# Reading a Binding Site One Change at a Time

One arginine stands out on this target. It sits on a helix whose exposed face is largely greasy, with a glutamate of opposite charge close by, so a binder landing here has to satisfy both oil and charge. The target is a Type I restriction modification DNA specificity domain-containing protein from Bacteria; proteins of this family help restriction enzymes recognize particular DNA sequences.

Target sequence: MGGKPFSNLCSIKHGFAFDGEFFSNEGKYVLLTPGNFYEDGGYRDRGDKQKYYSGEIPKDYILNCGDLLLAMTEQAAGLLGSPILVPESDKFLHNQRLGLVRKKPGVSWTTEFFFHVFNTQPVRKAIHANAAGAKVRHTSPTKIGEVVFHFPTSLLEQQRIVGCLNTLDDLITVQTKKLETLKAHKKGLMQQLFPSIEVVEA

The binder is a minibinder of 71 residues, built mostly from helices.

Starting design: QEEEESEWEEEDFFKELLKFFRKQGENVEKLFKLTKSELEFLIQIIKTNNKYINIFLKLFPNSPYLYTYLR

Here is the predicted structure of the unmutated complex.
Amino acid sequence: MGGKPFSNLCSIKHGFAFDGEFFSNEGKYVLLTPGNFYEDGGYRDRGDKQKYYSGEIPKDYILNCGDLLLAMTEQAAGLLGSPILVPESDKFLHNQRLGLVRKKPGVSWTTEFFFHVFNTQPVRKAIHANAAGAKVRHTSPTKIGEVVFHFPTSLLEQQRIVGCLNTLDDLITVQTKKLETLKAHKKGLMQQLFPSIEVVEA
Amino acid sequence: QEEEESEWEEEDFFKELLKFFRKQGENVEKLFKLTKSELEFLIQIIKTNNKYINIFLKLFPNSPYLYTYLR
Repeated sequence: MGGKPFSNLCSIKHGFAFDGEFFSNEGKYVLLTPGNFYEDGGYRDRGDKQKYYSGEIPKDYILNCGDLLLAMTEQAAGLLGSPILVPESDKFLHNQRLGLVRKKPGVSWTTEFFFHVFNTQPVRKAIHANAAGAKVRHTSPTKIGEVVFHFPTSLLEQQRIVGCLNTLDDLITVQTKKLETLKAHKKGLMQQLFPSIEVVEA
Repeated sequence: QEEEESEWEEEDFFKELLKFFRKQGENVEKLFKLTKSELEFLIQIIKTNNKYINIFLKLFPNSPYLYTYLR
């Protein structure tokens, strides 16, 4: 089966235009922005810089765990089309700069698998190439829908691939933490051996 | 041809993945259960995703197989 445009497989819902008067630095409901998206994909917790919303919330714009969102705008290169999976239900709000990827009836794919598909370089480059705007780049459901990509259509194949990727992600996370720990240990040892000279990280 | 070179490179990359998993003590049976087409697609995702490329470069800076796949 050849490549298909994403418009045959999914629709993309626009977010809600939340009123800036009710933006807050605290609260129950997180107001997602493109700043919550890593360039390499995945949810970025903003910590003390996280936006919240204290106004009235339309229920259709409260997100569920595992919902797949795409960044629809960027002010810096590389963020456009970045995907996230929403971390938990009843906490995250679907803001207007974010596209919610929804499955069309009768098609077989999972949001976990499509997260990885949207995060591949060919798909990200195609989205960026079709983008509009000079200073603040943006895309649209129509432009994303025109992207063609080849992928396995069996849910079982998708599940096996995702399982391997999840295992690899876990291993990479463990190895990254080990490396950071070793670097911190090396820096501490150098400071003990040469207390009058600060250790420069390589 | 490109197909033969790509298939050779994919087999070498698969061996590096198996070695990496075995060093970490993880169950590698998931990789052995993949069909050829599933493995090819998995490798395509890994090779074209900056998250995995960047992490592999940090963990294995002198691996000749990573250099081949990254160009």

The arginine is the target's Arg160, and its neighbor is Glu157. Further along the same stretch come Ile161, Cys164, Leu165, Thr167, Leu168, Leu171 and Gln175. To one side lies an aromatic patch made by the target's Phe113, Phe149 and Phe151, with Pro152 beside it. The starting binder lays helices 2, 3, 4 and 5 across this surface. Its Glu38 forms a salt bridge with Arg160, its Phe41 sits in the aromatic patch, and its Tyr52 hydrogen-bonds to Asp169.

Each round changes one or more binder residues in the incumbent, the best design so far. A change is carried forward only if the new design takes the incumbent's place. The structures are computed models, and every effect on binding described here comes from a calculated score of the interface, not from a laboratory test.

## Round 1: L31F

What happens when the binder's Leu31, on helix 3, becomes phenylalanine?

Predicted affinity rises by a large margin, and the L31F design becomes the incumbent. The old leucine only grazes the target's Cys164. The new phenylalanine rests against Cys164, Thr167 and Leu168, and the binder's Lys30 next door also gains contact with Cys164. A likely reason is size: the larger, flat aromatic ring covers greasy surface that leucine leaves exposed.

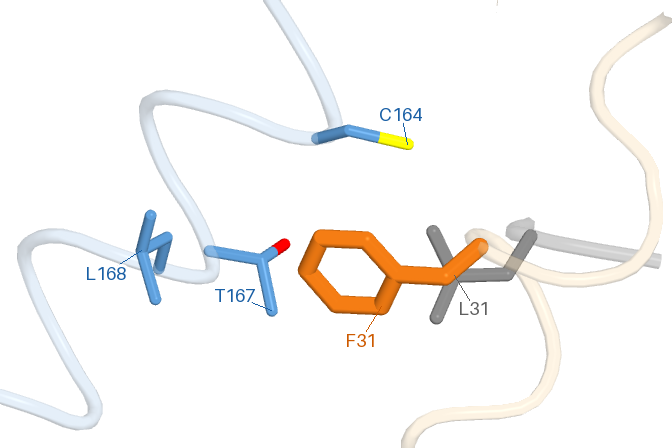
Close-up of L31F with the target's Cys164, Thr167 and Leu168; the old side chain is gray, the new one orange and the target's residues blue. Throughout, dashed lines are the polar contacts of just the one model drawn; the text counts only contacts that most of the models share.

## Round 2: Q24H, L34D and I45L

Can three positions change together: Gln24 on helix 2 to histidine, Leu34 in a loop to aspartate, and Ile45 on helix 4 to leucine?

This combination is predicted to impair binding severely, so the incumbent stays. Before the changes, the binder's Leu34 lies against the target's Arg160 and Cys164, Ile45 against His116 and Leu165, and Gln24 lightly touches Gln175 and Lys178. Afterward the model no longer settles on a trustworthy placement of the binder, so there are no new contacts to interpret. Putting a charged aspartate where a greasy leucine met Cys164 may be costly, but the three changes cannot be separated.

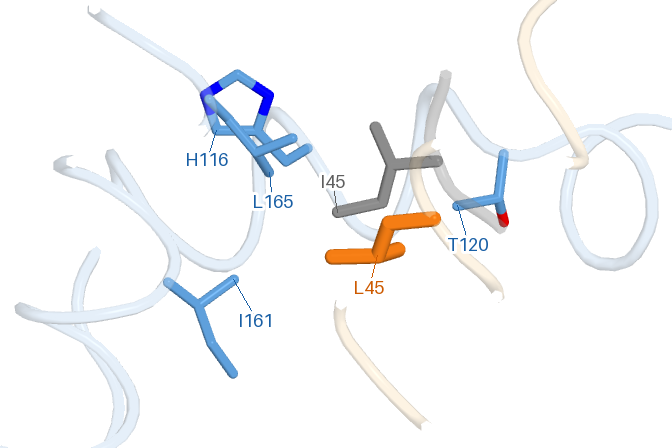
Close-up of I45L with the target's His116, Thr120, Ile161 and Leu165.

## Round 3: T48M

Does a longer, greasier side chain help at the binder's Thr48, on helix 4?

Predicted binding is essentially unchanged, and the incumbent keeps its place. Threonine touches the target's Pro122. Methionine keeps that contact and adds Thr120 and Phe149, while the backbone at this position hydrogen-bonds with the backbone of Gln121. Elsewhere, the binder's Phe56 loses its contact with Ile172. That loss may offset the extra reach of methionine.

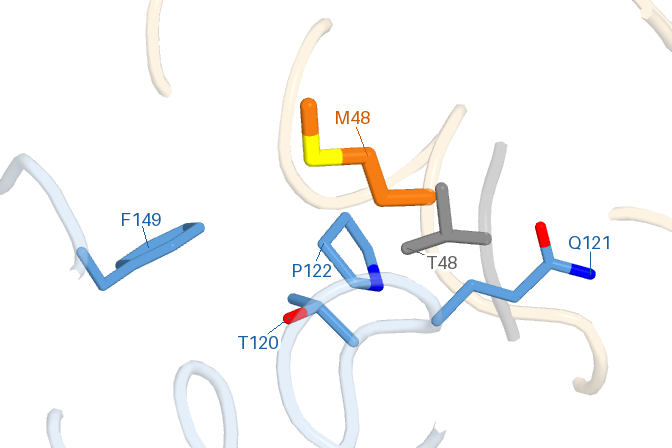
Close-up of T48M with the target's Thr120, Gln121, Pro122 and Phe149.

## Round 4: E38H

The binder's Glu38, on helix 4, faces both Arg160 and Glu157 of the target. Would histidine suit that spot better?

Predicted affinity is far lower, and E38H is not kept. Glutamate sits uncomfortably near the like-charged Glu157, but it also forms a salt bridge with Arg160 and touches Ile161. Histidine hydrogen-bonds to Glu157 and loses both Arg160 and Ile161. The inference is that the attraction between glutamate and arginine outweighs the repulsion from Glu157.

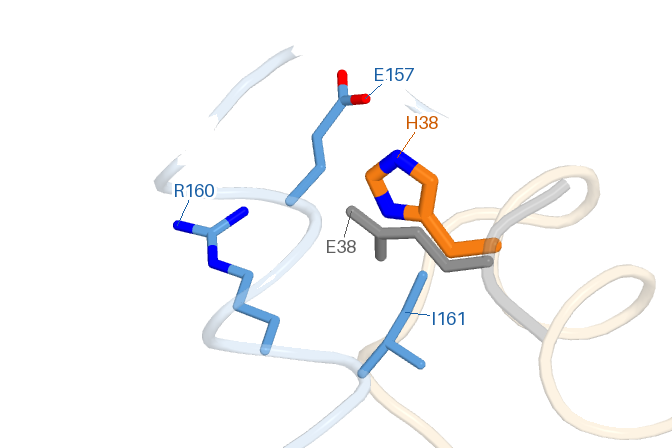
Close-up of E38H with the target's Glu157, Arg160 and Ile161.

## Round 5: F31W

If an aromatic ring sits at binder position 31, what does a bigger one do?

The change from phenylalanine to tryptophan is predicted to impair binding, and the incumbent holds. Phe31 touches the target's Cys164, Thr167 and Leu168, whereas Trp31 keeps only Cys164. Around it, the binder's Phe20 and Phe21 lose Gln175 and Glu26 loses Leu171, though Phe20 gains Leu171. Tryptophan is probably too bulky to settle where phenylalanine does.

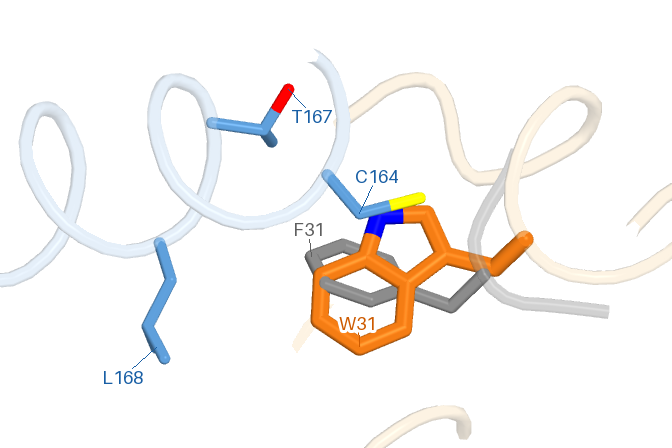
Close-up of F31W with the target's Cys164, Thr167 and Leu168.

## Round 6: E38T

What if the binder's Glu38 becomes threonine, which is small and uncharged?

Predicted binding is greatly reduced, so Glu38 stays. Threonine hydrogen-bonds to the target's Glu157 and still touches Ile161, but the salt bridge to Arg160 is gone. The binder also shifts on the target: its Phe21 trades Leu171 and Gln175 for Cys164 and Thr167, and its Phe20 swaps Gln175 for Leu171. Losing the negative charge opposite Arg160 is the simplest explanation, though the shift makes it harder to be sure.

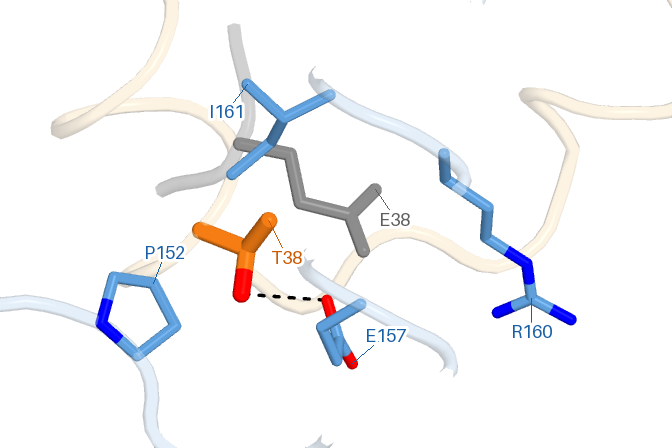
Close-up of E38T with the target's Pro152, Glu157, Arg160 and Ile161.

## Round 7: F20Y

Can the binder's Phe20, on helix 2, make use of an added hydroxyl group?

Predicted affinity stays about where it was, and the incumbent remains. Phenylalanine rests on the target's Gln175. Tyrosine does the same and adds a hydrogen bond to that glutamine. One plausible reading is that the new bond merely repays the cost of taking a polar hydroxyl out of water.

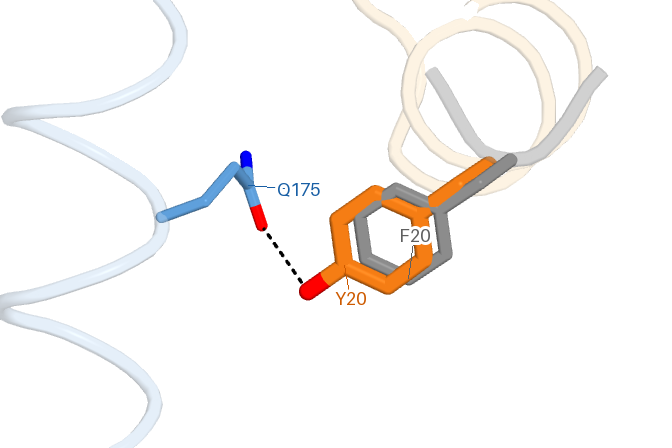
Close-up of F20Y with the target's Gln175.

## Round 8: K51R

Lysine and arginine carry the same charge. Does it matter which one sits at binder position 51, on helix 5?

Here predicted binding is unchanged to any meaningful degree, and lysine is retained. Lys51 lies against the target's Asp40. Arg51 keeps that contact and adds a salt bridge with Asp169, while the binder's Asn50 gains a hydrogen bond to Gln121. Against this, the binder's Glu38 loses some of its packing on Arg160. The gains and the loss may cancel, although the contacts alone do not prove it.

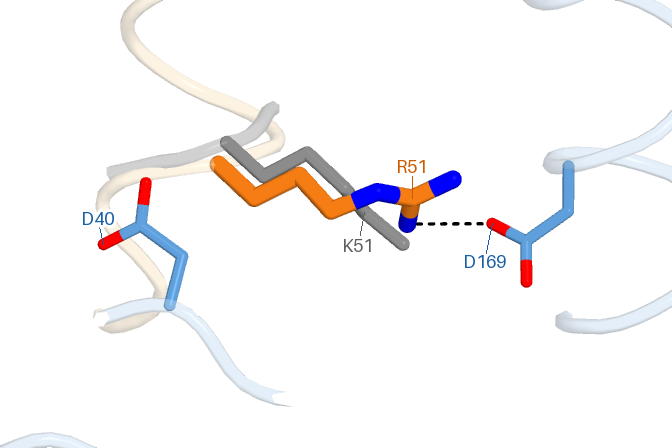
Close-up of K51R with the target's Asp40 and Asp169.

## Round 9: F31M

Would a flexible, greasy chain serve at binder position 31 in place of the phenylalanine ring?

F31M is predicted to impair binding badly, and the incumbent stands. Methionine only just reaches the target's Cys164 and gives up Thr167 and Leu168. The neighboring Lys30 of the binder loses both its contact with Cys164 and its hydrogen bond to Thr167, and Phe21 loses Gln175. Greasiness alone seems not to be enough here; the flat, rigid ring appears to matter.

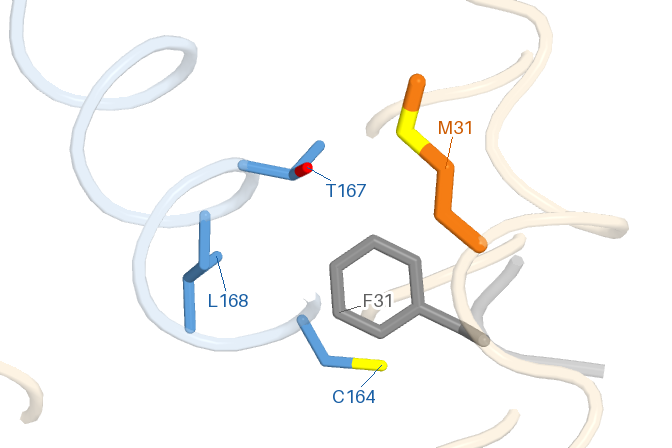
Close-up of F31M with the target's Cys164, Thr167 and Leu168.

## Round 10: E38K

Suppose the charge at binder position 38 is reversed, so that lysine faces the target's Glu157. Is that a better match?

Predicted affinity falls steeply, and Glu38 is kept once more. Lysine does form a salt bridge with Glu157, and it touches Pro152 and Ile161 as well. What disappears is the partnership with Arg160, which now has a like charge nearby. Pairing with the arginine therefore seems worth more than pairing with the glutamate.

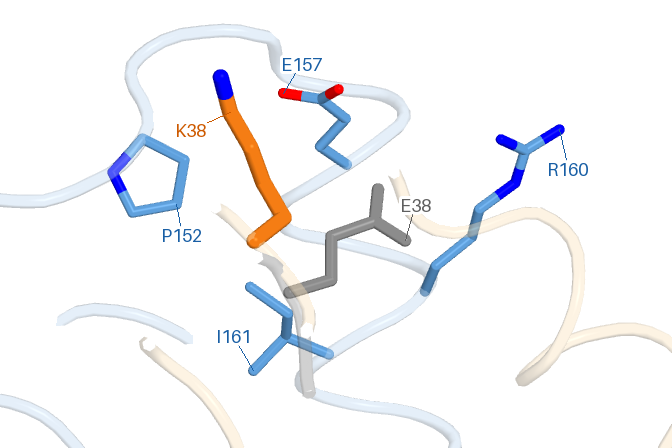
Close-up of E38K with the target's Pro152, Glu157, Arg160 and Ile161.

## Round 11: E26L

Can the binder's Glu26, in a loop, be swapped for a greasy leucine near the target's Leu171?

The swap leaves predicted binding much the same, so it is not carried forward. Glutamate touches only Leu171, while leucine reaches Thr167, Leu168 and Leu171. Yet the binder's Phe20 and Phe21 both lose Gln175, and Lys30 loses Cys164. Small gains appear too, including contact between the binder's Leu59 and Ile172. The better local fit is probably balanced by the losses around it.

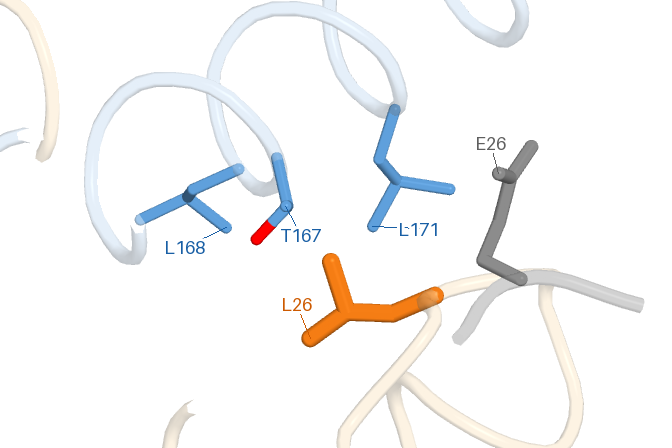
Close-up of E26L with the target's Thr167, Leu168 and Leu171, the old binder laid onto the new pose.

## Round 12: K33D

The binder's Lys33, on helix 3, has no lasting contact with the target. Does an acidic aspartate find one?

No real difference in predicted affinity results, and the incumbent is unchanged. Position 33 does gain a hydrogen bond to the target's Arg160, but it comes from the binder's backbone, not from the aspartate side chain. That may be why the new charge counts for so little.

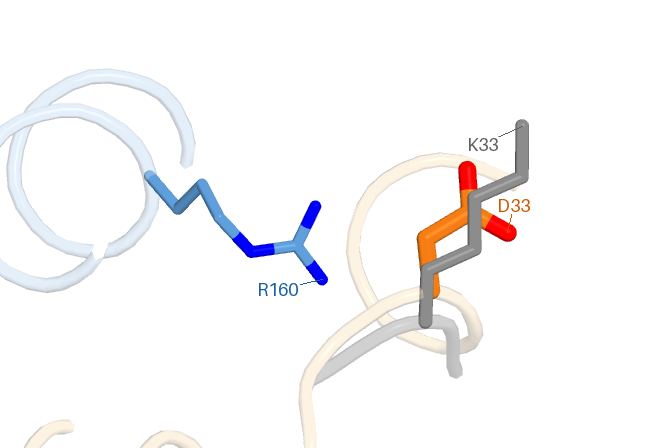
Close-up of K33D with the target's Arg160.

## Round 13: K33Q, Q44Y and T48S

What do three changes do together: Lys33 to glutamine on helix 3, with Gln44 to tyrosine and Thr48 to serine, both on helix 4?

Predicted binding is plainly improved, and all three changes join L31F in the new incumbent. Gln44 had only brushed the target's Phe149, and Tyr44 now sits firmly against it. Ser48 touches Thr120 instead of Pro122, with a backbone-to-backbone hydrogen bond to Gln121. Gln33 still makes no steady contact, while the binder's Lys30 gains Gly163. An aromatic ring meeting Phe149 is an attractive explanation, but no round isolates it from its companions.

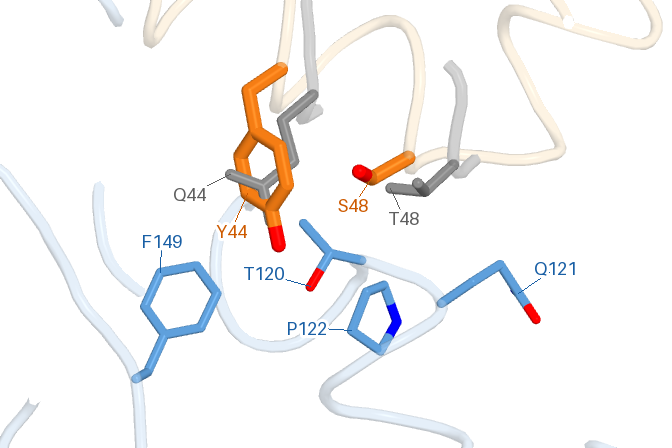
Close-up of T48S and Q44Y with the target's Thr120, Gln121, Pro122 and Phe149.

## Round 14: N50K

Does a long, positively charged side chain improve on the binder's Asn50, on helix 5?

Predicted affinity is neither clearly higher nor clearly lower, and asparagine stays. Both residues rest against the target's Gln121, and no other contact changes. Since Gln121 is uncharged, lysine's charge probably finds little to work with.

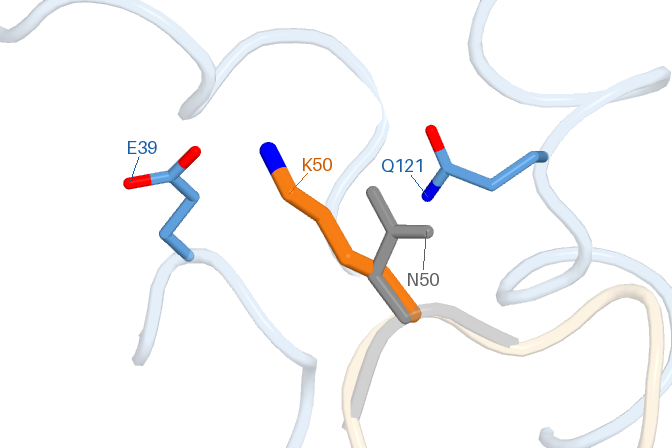
Close-up of N50K with the target's Glu39 and Gln121.

## Round 15: K51R

The incumbent has changed since arginine was last tried at binder position 51. Does the same change now behave the same way?

This time it is predicted to impair binding, and Lys51 is kept. Arginine again forms a salt bridge with the target's Asp169, but now it gives up Asp40. The binder's Gln24 loses its hydrogen bond to Lys178, though it gains contact with Gln175, and Ile46 loses Leu165. These losses may outweigh the new salt bridge, so the value of the change seems to depend on its surroundings.

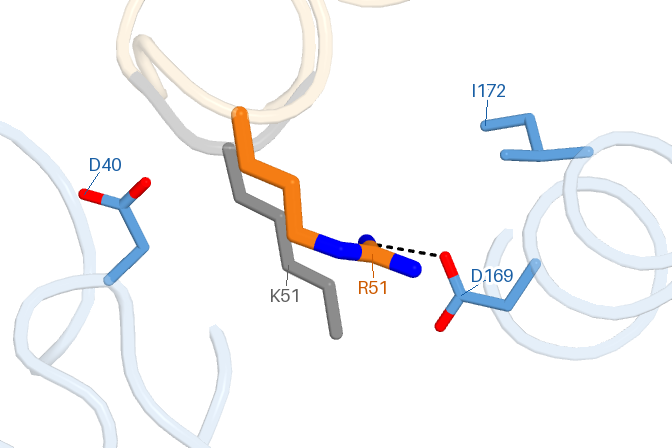
Close-up of K51R with the target's Asp40, Asp169 and Ile172.

## Round 16: E26D, K30S and L42I

How does the interface take three modest trims: Glu26 to aspartate in a loop, Lys30 to serine on helix 3, and Leu42 to isoleucine on helix 4?

Predicted affinity is much lower, and none of the three is kept. Asp26 still touches the target's Leu171. Ser30 only skims Cys164, where Lys30 had met Gly163 and Cys164 and hydrogen-bonded to Thr167. Ile42 keeps Ile161 and Cys164 but loses Leu165, which the binder's Ile46 and Tyr52 lose as well. The short serine probably cannot replace lysine's reach, but the blame cannot be divided among the three.

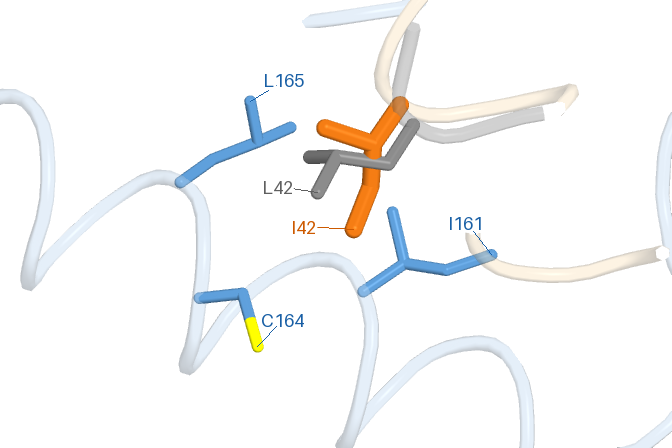
Close-up of L42I with the target's Ile161, Cys164 and Leu165.

## Round 17: K30S, E38Y and Y44W

What if Lys30 becomes serine, Glu38 becomes tyrosine and Tyr44 becomes tryptophan, all at once?

Predicted binding is sharply reduced, and the incumbent survives. Trp44 actually touches more of the target, adding Thr120 and Pro122 to Phe149. Tyr38, however, keeps only Glu157, losing Ile161 and the salt bridge with Arg160, and Ser30 again barely meets Cys164. The missing charge at position 38 fits the earlier results there, yet this round cannot assign the loss to one change.

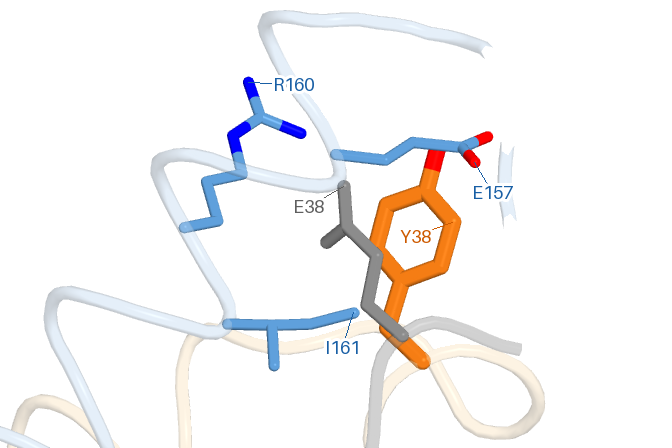
Close-up of E38Y with the target's Glu157, Arg160 and Ile161.

## The Best Design

The overall best is the incumbent from round 13, which carries L31F, K33Q, Q44Y and T48S. Its predicted affinity is far higher than that of the starting design, and the model places it on the target with confidence.

Final design: QEEEESEWEEEDFFKELLKFFRKQGENVEKFFQLTKSELEFLIYIIKSNNKYINIFLKLFPNSPYLYTYLR

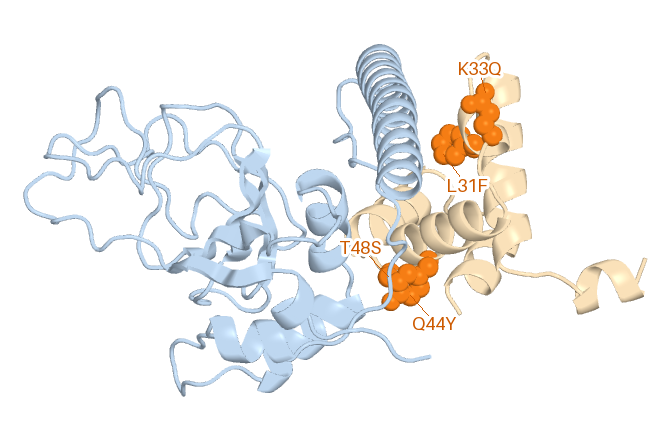
The whole final complex, with the target in pale blue, the binder in pale orange and the side chains that differ from the start shown as orange spheres.

## What This Target Wants from a Binder

The predictions favor, first, a phenylalanine at binder position 31, against the target's Cys164, Thr167 and Leu168. Leucine, methionine and tryptophan all do worse there, which points to a flat ring of moderate size.

Second, they favor a glutamate at position 38, paired with the target's Arg160. Histidine, threonine and lysine each cost a great deal on their own, even though each finds a bond with Glu157. The thing to avoid is giving up Arg160 to please its neighbor.

Other lessons are less certain. A tyrosine at position 44, facing Phe149, and a serine at 48 arrived together with K33Q, so their shares are unknown; methionine at 48 made no difference in the earlier background. Lysine at 30 looks worth keeping for its reach to Gly163, Cys164 and Thr167, since both combinations that replaced it with serine fared badly. Greasy residues at 34, 42 and 45 also look sensible, but they were changed only in company.

Some positions are forgiving. Single changes at 20, 26, 33 and 50 made little predicted difference. At 51, lysine is the safer choice, because arginine was neutral in one background and harmful in another. The binder's Phe41, in the aromatic patch, and Tyr52, bonded to Asp169, were never changed; their contacts suggest keeping them, but no round tests it.

The broader lesson is that a new contact is not automatically a gain. What matters is also what the rest of the interface gives up to make it.